# Nanobody variants against CutA

The target is the periplasmic divalent cation tolerance protein CutA from Granulibacter bethesdensis.

Target sequence: MTEEKPVVVYATCADEEEARRIGRALIEACLAACVNMRPHTAIYRWNGQIEEGAEFGLLIKTTASQQEAAMALIRQMHSYELPGILCLHVAGGDPAYLQWICDNAGGQR

Starting nanobody, numbered sequentially along the chain: QVQLQESGGGLVQAGGSLRLSCAASGSSISDDLAGWYRQAPGKQREFVAISYKDINVAAGSVKGRFTISRDNAKNTVYLQMNSLEPEDTAVYYCNVLVGSDNYWGQGTQVTVSA

All structures and binding outcomes here are computed predictions, with no measured affinities behind them.

## CDR1 beside target Leu31

The first variant carries Leu33Ile in CDR1, and predicted affinity falls sharply. In the starting design, binder Leu33 rests against target Leu31, whereas the variant has no reliably modelled pose. Isoleucine is just as large and hydrophobic but branches closer to the backbone, which suggests that shape matters here. The starting sequence remains the working design.

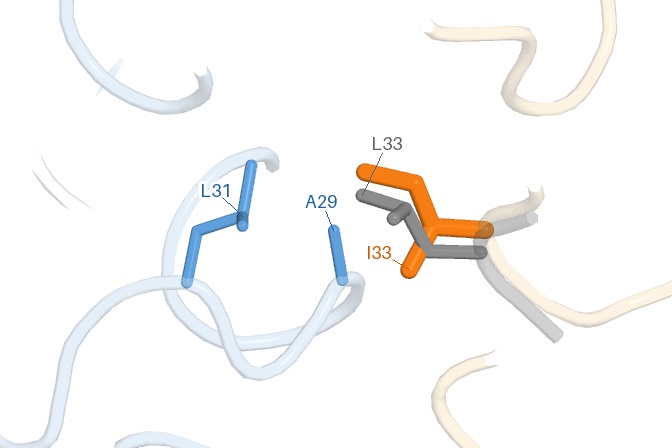
Leu33Ile is shown near target Ala29 and Leu31, with the old side chain in gray, the new one in orange and target residues in blue. These views use one predicted model apiece and draw its polar contacts as dashes; only those that persist from model to model count as bonds in the text.

Combining Leu33Trp with Ser100Tyr in CDR3 is predicted to impair binding severely. Besides the leucine that meets target Leu31, this replaces a serine that lies against target Asn104 and hydrogen-bonds to Arg109 and the Asp103 backbone. The new complex is too uncertain to show where the rings go. Either could crowd its site, but their effects cannot be separated, and neither is kept.

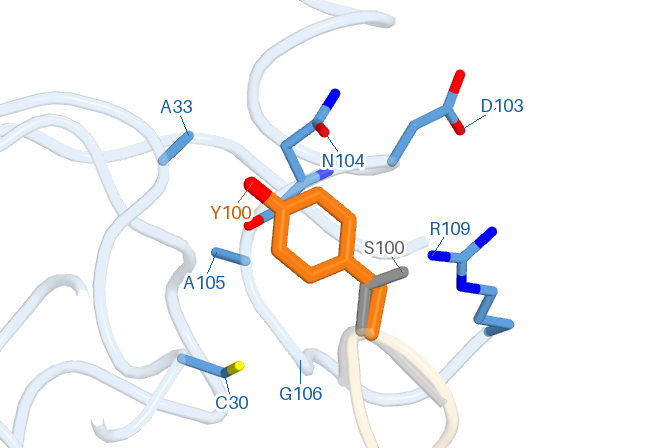
Ser100Tyr is shown near target Asp103, Asn104 and Arg109, with the variant laid onto the earlier design's pose.

## CDR2 on the helices and CDR3 at the target's tail

With Ile55Thr in CDR2 and Leu97Tyr in CDR3, predicted affinity drops far below that of the working design. Binder Ile55 normally touches Met77 on a target helix, and Leu97 sits against Gly106 in the target's C-terminal loop. Threonine offers methionine less nonpolar surface, and tyrosine needs more room than leucine. Both are plausible costs, though no dependable pose is available to check them. The pair is discarded.

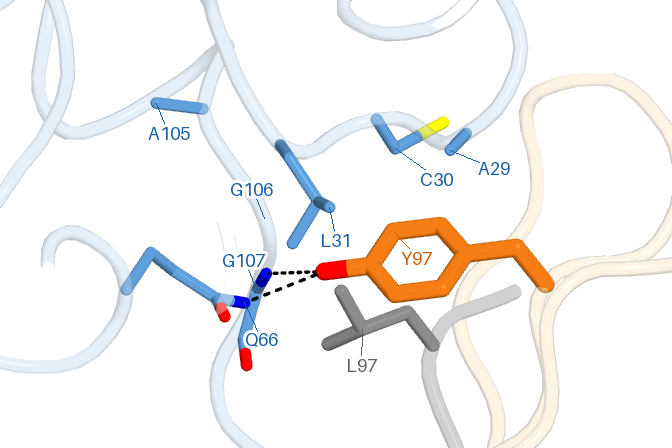
Leu97Tyr is shown with target Cys30, Gln66 and Gly106.

Ser100His alone leaves predicted affinity about the same. Histidine stays against target Asn104 and gives up the serine's hydrogen bonds to Asp103 and Arg109, while its backbone now bonds to that of target Gly107. This looks like an even exchange of polar contacts along the target's tail. The working design keeps Ser100.

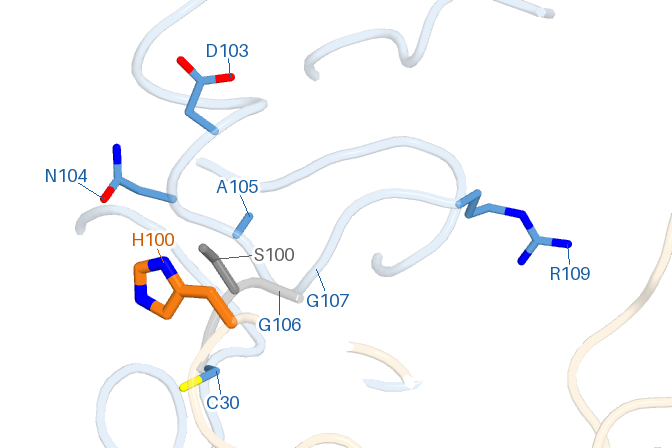
Ser100His is shown among target Asp103, Asn104, Gly107 and Arg109.

The next variant pairs Ile55Val with Leu97Asp and is predicted to impair binding greatly. It yields no trustworthy placement, so the fate of the contacts with target Met77 and Gly106 is unknown. Valine shortens the reach toward the methionine, and aspartate puts a negative charge where leucine was packed. Stripping water from that charge could be costly, but neither substitution is tested alone. Both are dropped.

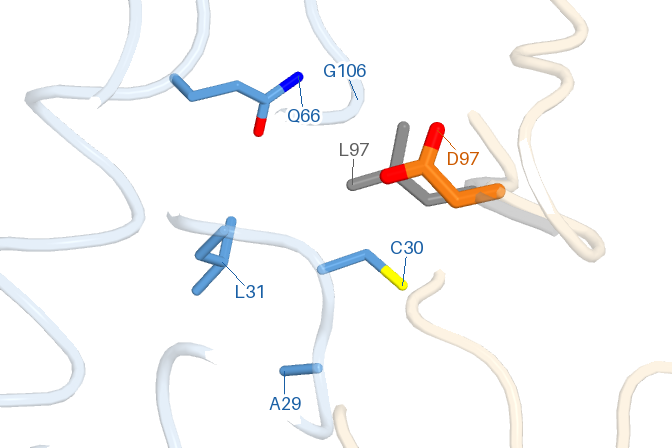
Leu97Asp is shown near target Cys30, Gln66 and Gly106, with the variant superimposed on the earlier design's pose.

Val57Ala, in CDR2, is predicted to improve binding. Alanine touches the same helical target residues as valine, Ala72 and Gln76, so the contacts do not explain the gain. One possibility is that a lone methyl group lets CDR2 settle against the helix more comfortably than a branched side chain does. Ala57 enters the working design.

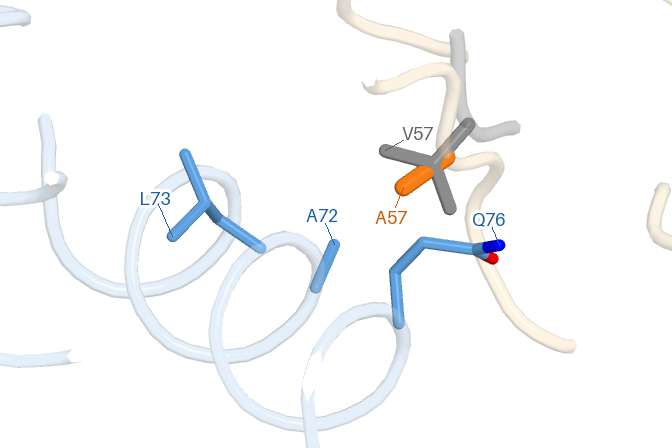
Val57Ala is shown facing target Ala72, Leu73 and Gln76.

When Tyr52Glu in CDR2 comes together with Asp101Ile in CDR3, predicted affinity falls steeply. Binder Tyr52 had been lying against target Glu28 and Ala29, while Asp101 only grazed target Arg109. The variant's pose is unresolved. Losing the ring and placing an acid beside Glu28 seems the likelier problem, although the isoleucine may contribute too. Neither substitution goes forward.

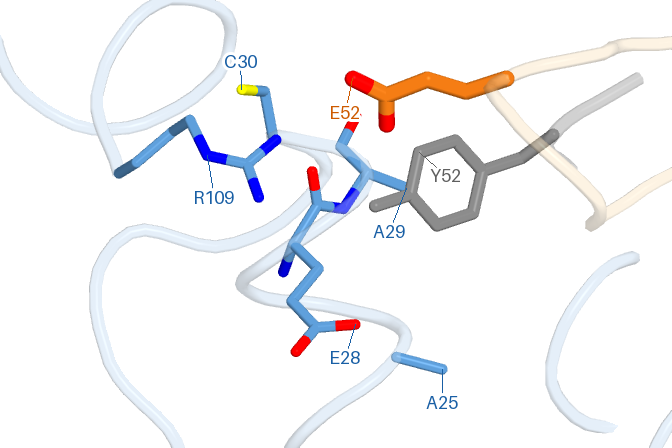
Tyr52Glu is shown with target Ala25, Glu28 and Ala29.

Ser100Arg makes no appreciable difference to predicted affinity. In the working design with Ala57, Ser100 only skims the target, whereas arginine lies along target Asn104 and hydrogen-bonds to it and to the Asp103 backbone. Nearby, binder Asn102 gains contact with target Gly107 but loses its hydrogen bond to the Gly106 backbone. The gains and the loss may cancel, and Ser100 stays.

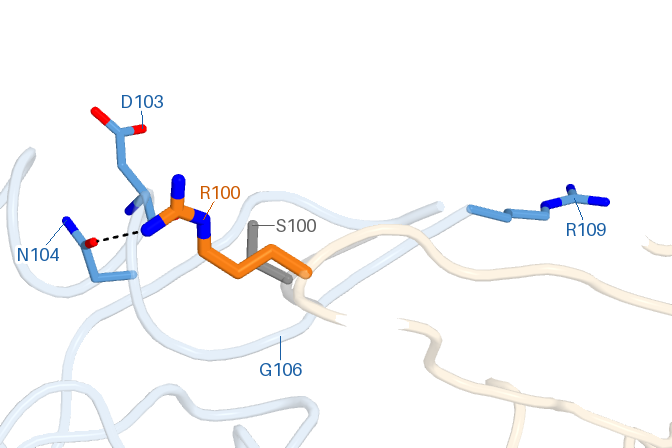
Ser100Arg is shown beside target Asp103, Asn104, Gly106 and Arg109.

For Tyr52Pro, the prediction is a large loss of affinity. The ring that covered target Glu28 and Ala29 is gone, and no convincing complex emerges. Proline also restricts the backbone and may distort CDR2. Since the variant with glutamate here fared similarly, a shared explanation is that this helix face needs the tyrosine's broad surface. Tyr52 is retained.

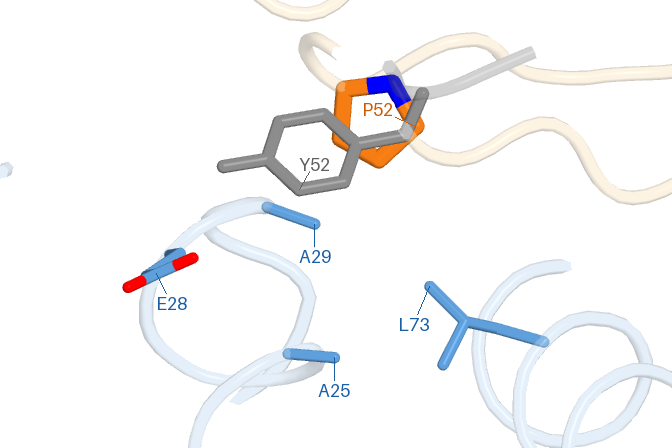
Tyr52Pro is shown near target Ala25, Glu28, Ala29 and Leu73.

## CDR3 between target Cys30 and the C-terminal loop

Leu97Arg and Ser100Arg are made together in CDR3, and predicted affinity rises. Arg97 preserves the leucine's packing against target Cys30 and Gly106 and adds hydrogen bonds to Gln66 and the Cys30 backbone. Arg100, replacing a loosely engaged serine, bonds to the target's Asp103 backbone and pairs its own backbone with that of Gln108. Binder Asn102 also gains a backbone bond with Gln108, while Tyr52 picks up contact with target Ala25 and a hydrogen bond to Glu28.

Because Ser100Arg alone was neutral in the same background, the gain probably depends on Arg97, by itself or in cooperation with Arg100. Arginine's aliphatic stem can pack much as leucine does, while its tip donates hydrogen bonds. Both substitutions join the working design.

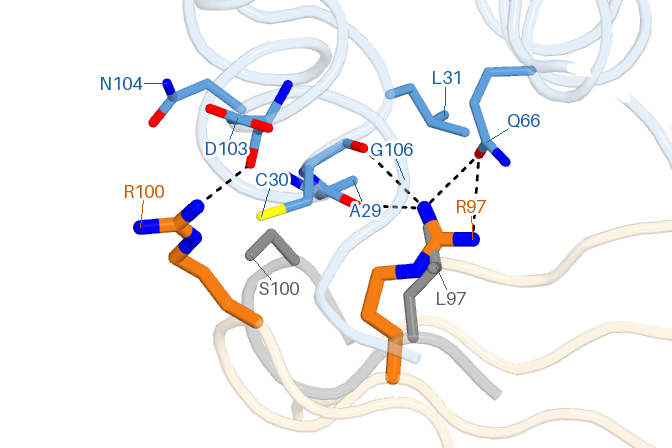
Leu97Arg and Ser100Arg are shown with target Cys30, Gln66, Asp103 and Gly106.

Arg97Tyr with Asp101Leu is predicted to impair binding. Tyrosine still lies against target Cys30 and Gly106 but lacks the arginine's hydrogen bonds to Cys30 and Gln66. Leu101 finds no lasting partner, where aspartate had brushed target Gln108. Elsewhere, the contact of binder Tyr52 with target Ala25 disappears, as do the bond from Arg100 to Asp103 and the backbone pairing of Asn102 with Gln108. Packing alone seems not to replace the arginine, though Leu101 may share the blame. The working design is unchanged.

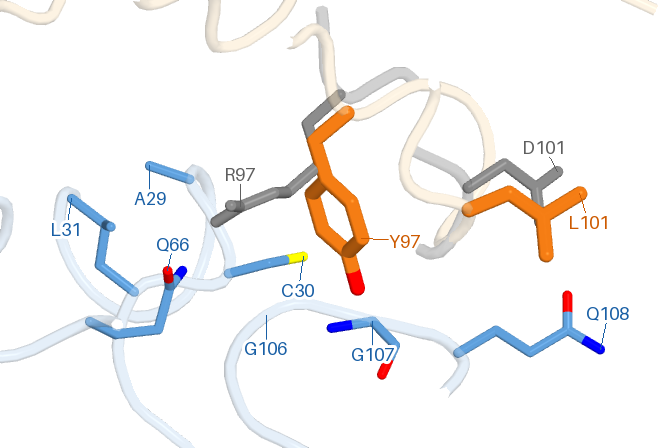
Arg97Tyr and Asp101Leu are shown with target Cys30, Gln66, Gly106 and Gln108.

Introducing Ile55Trp in CDR2 alongside Arg97Trp lowers predicted affinity by a wide margin. Trp55 keeps the isoleucine's contacts with target Gln76 and Met77 and also reaches Leu73. Trp97, however, retains only the packing against target Cys30, and binder Arg100 and Asn102 lose their backbone bonds to Gln108, with Asn102 also releasing Gly106. The loosened CDR3 probably outweighs any benefit on the helix, but the effect of Trp55 alone is unknown. Both tryptophans are set aside.

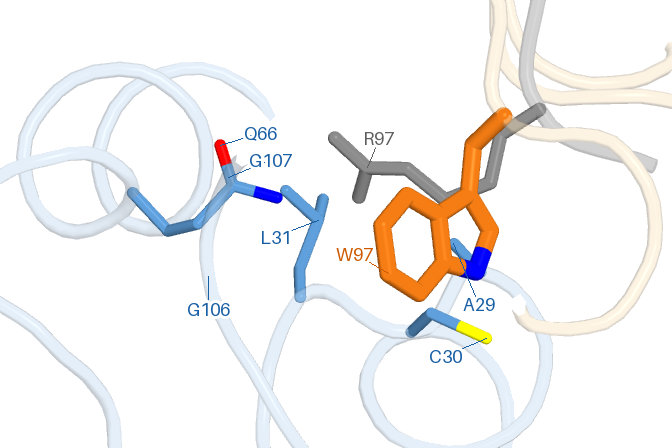
Arg97Trp is shown near target Cys30, Gln66 and Gly106.

Ile50Asp in CDR2, combined with Arg97Phe, is predicted to weaken binding drastically. Binder Ile50 had covered target Ala69 and Leu73, a nonpolar helical patch poorly suited to a carboxylate. The phenylalanine side chain, for its part, cannot supply the arginine's hydrogen bonds. The variant cannot be placed on the target with confidence, so either explanation remains an inference. Ile50 and Arg97 stay.

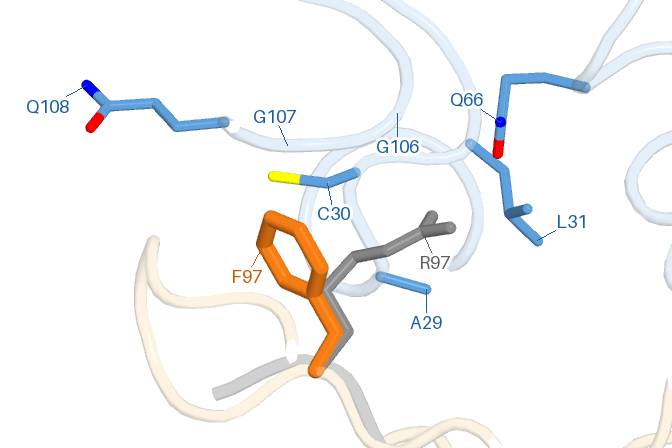
Arg97Phe is shown by target Cys30, Gln66 and Gly106, with the variant overlaid on the earlier design's pose.

With Asp31Gly in CDR1 and Asp101Arg in CDR3, predicted affinity rises. Binder position 31 has no persistent target contact before or after. Arg101 hydrogen-bonds to the backbone of target Arg109, where aspartate merely brushed Gln108, and neighbouring Arg100 gains packing against target Cys30 and Gln108. The visible gains lie in CDR3, but removing negative charge or freeing the CDR1 backbone could also matter, so neither substitution can take sole credit. Both are carried forward.

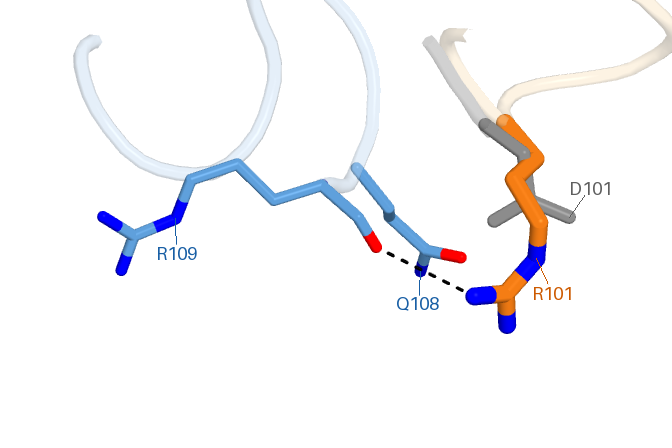
Asp101Arg is shown beside target Gln108 and Arg109.

Arg97Asn together with the reversion Arg100Ser is predicted to impair binding. In the working design, Arg97 hydrogen-bonds to target Gln66 and the backbones of Ala29, Cys30 and Gly106, whereas asparagine only rests against Cys30. Ser100 makes glancing contact in place of the arginine's bonds to target Asp103, Asn104 and Gln108, and binder Asn102 loses a bond to the Gln108 backbone. These smaller side chains are polar but apparently lack the reach. Both arginines are retained.

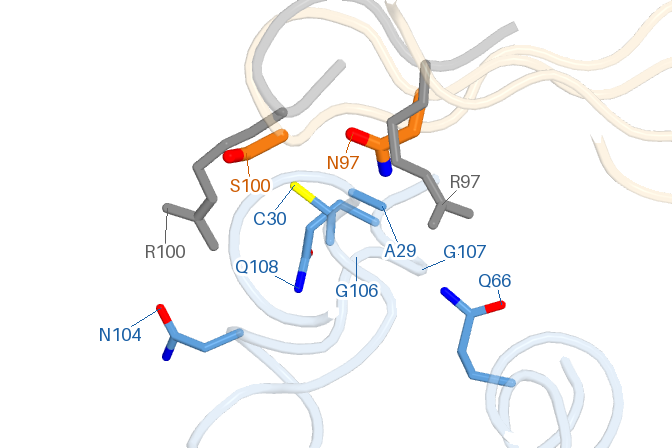
Arg97Asn and Arg100Ser are shown with target Cys30, Gln66, Asn104 and Gln108.

Arg97Leu restores the original residue at that position alone, and predicted affinity falls. Leucine touches target Cys30 but loses the Gly106 contact and all of the arginine's hydrogen bonds. The changes spread further: binder Ile55 leaves target Leu73, Arg100 stops packing against Gln108, and Arg101 loses its bond to Arg109. This variant isolates the contribution of Arg97 and suggests that it helps hold its neighbours in place. Arg97 stays.

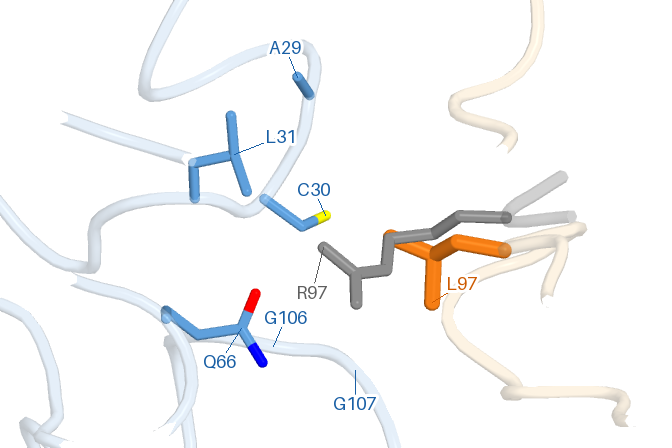
Arg97Leu is shown with target Ala29, Cys30, Gln66 and Gly106.

## The whole interface

The best design overall carries Asp31Gly, Val57Ala, Leu97Arg, Ser100Arg and Asp101Arg. Its predicted binding is far better than that of the starting nanobody, and its interface is modelled with confidence.

Final sequence: QVQLQESGGGLVQAGGSLRLSCAASGSSISGDLAGWYRQAPGKQREFVAISYKDINAAAGSVKGRFTISRDNAKNTVYLQMNSLEPEDTAVYYCNVRVGRRNYWGQGTQVTVSA

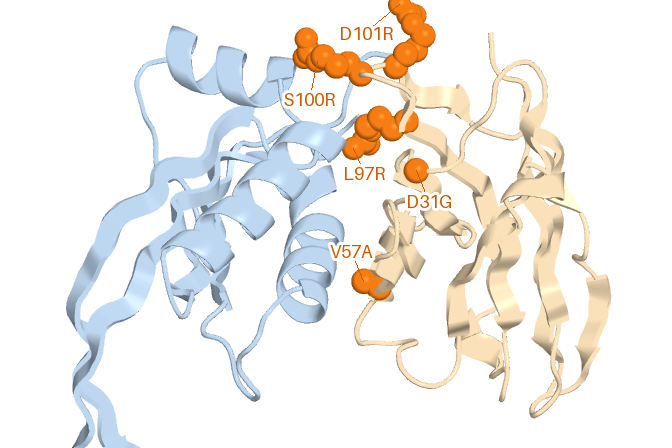
The final complex is shown with the target in pale blue, the binder in pale orange and the side chains that differ from the start as orange spheres.

On CutA's helices, the predictions favor well-fitted, largely nonpolar side chains. Binder Phe47 and Ile50 cover the patch around target Ala69, Ile55 meets Leu73, Gln76 and Met77, and alanine is preferred to valine at position 57. Binder Tyr52 lies over target Ala25 and Ala29 and hydrogen-bonds to Glu28, which also forms a salt bridge with binder Lys53, although Phe47 and Lys53 are never varied. Beside target Leu31, position 33 favors leucine even over its isomer.

Around target Cys30 and the C-terminal loop, the predictions favor long hydrogen-bond donors that can reach exposed backbone. The evidence is clearest for binder Arg97. Arg100 and Arg101 extend this network alongside Asn102, but they appear in improved designs only in combination with other substitutions.

The predictions argue against shorter or aromatic residues at binder position 97 and against replacing Leu33 or Tyr52. Acidic side chains facing the nonpolar helical patch, target Glu28 or the backbone around Gly106 also look unfavorable, though that evidence comes only from paired substitutions.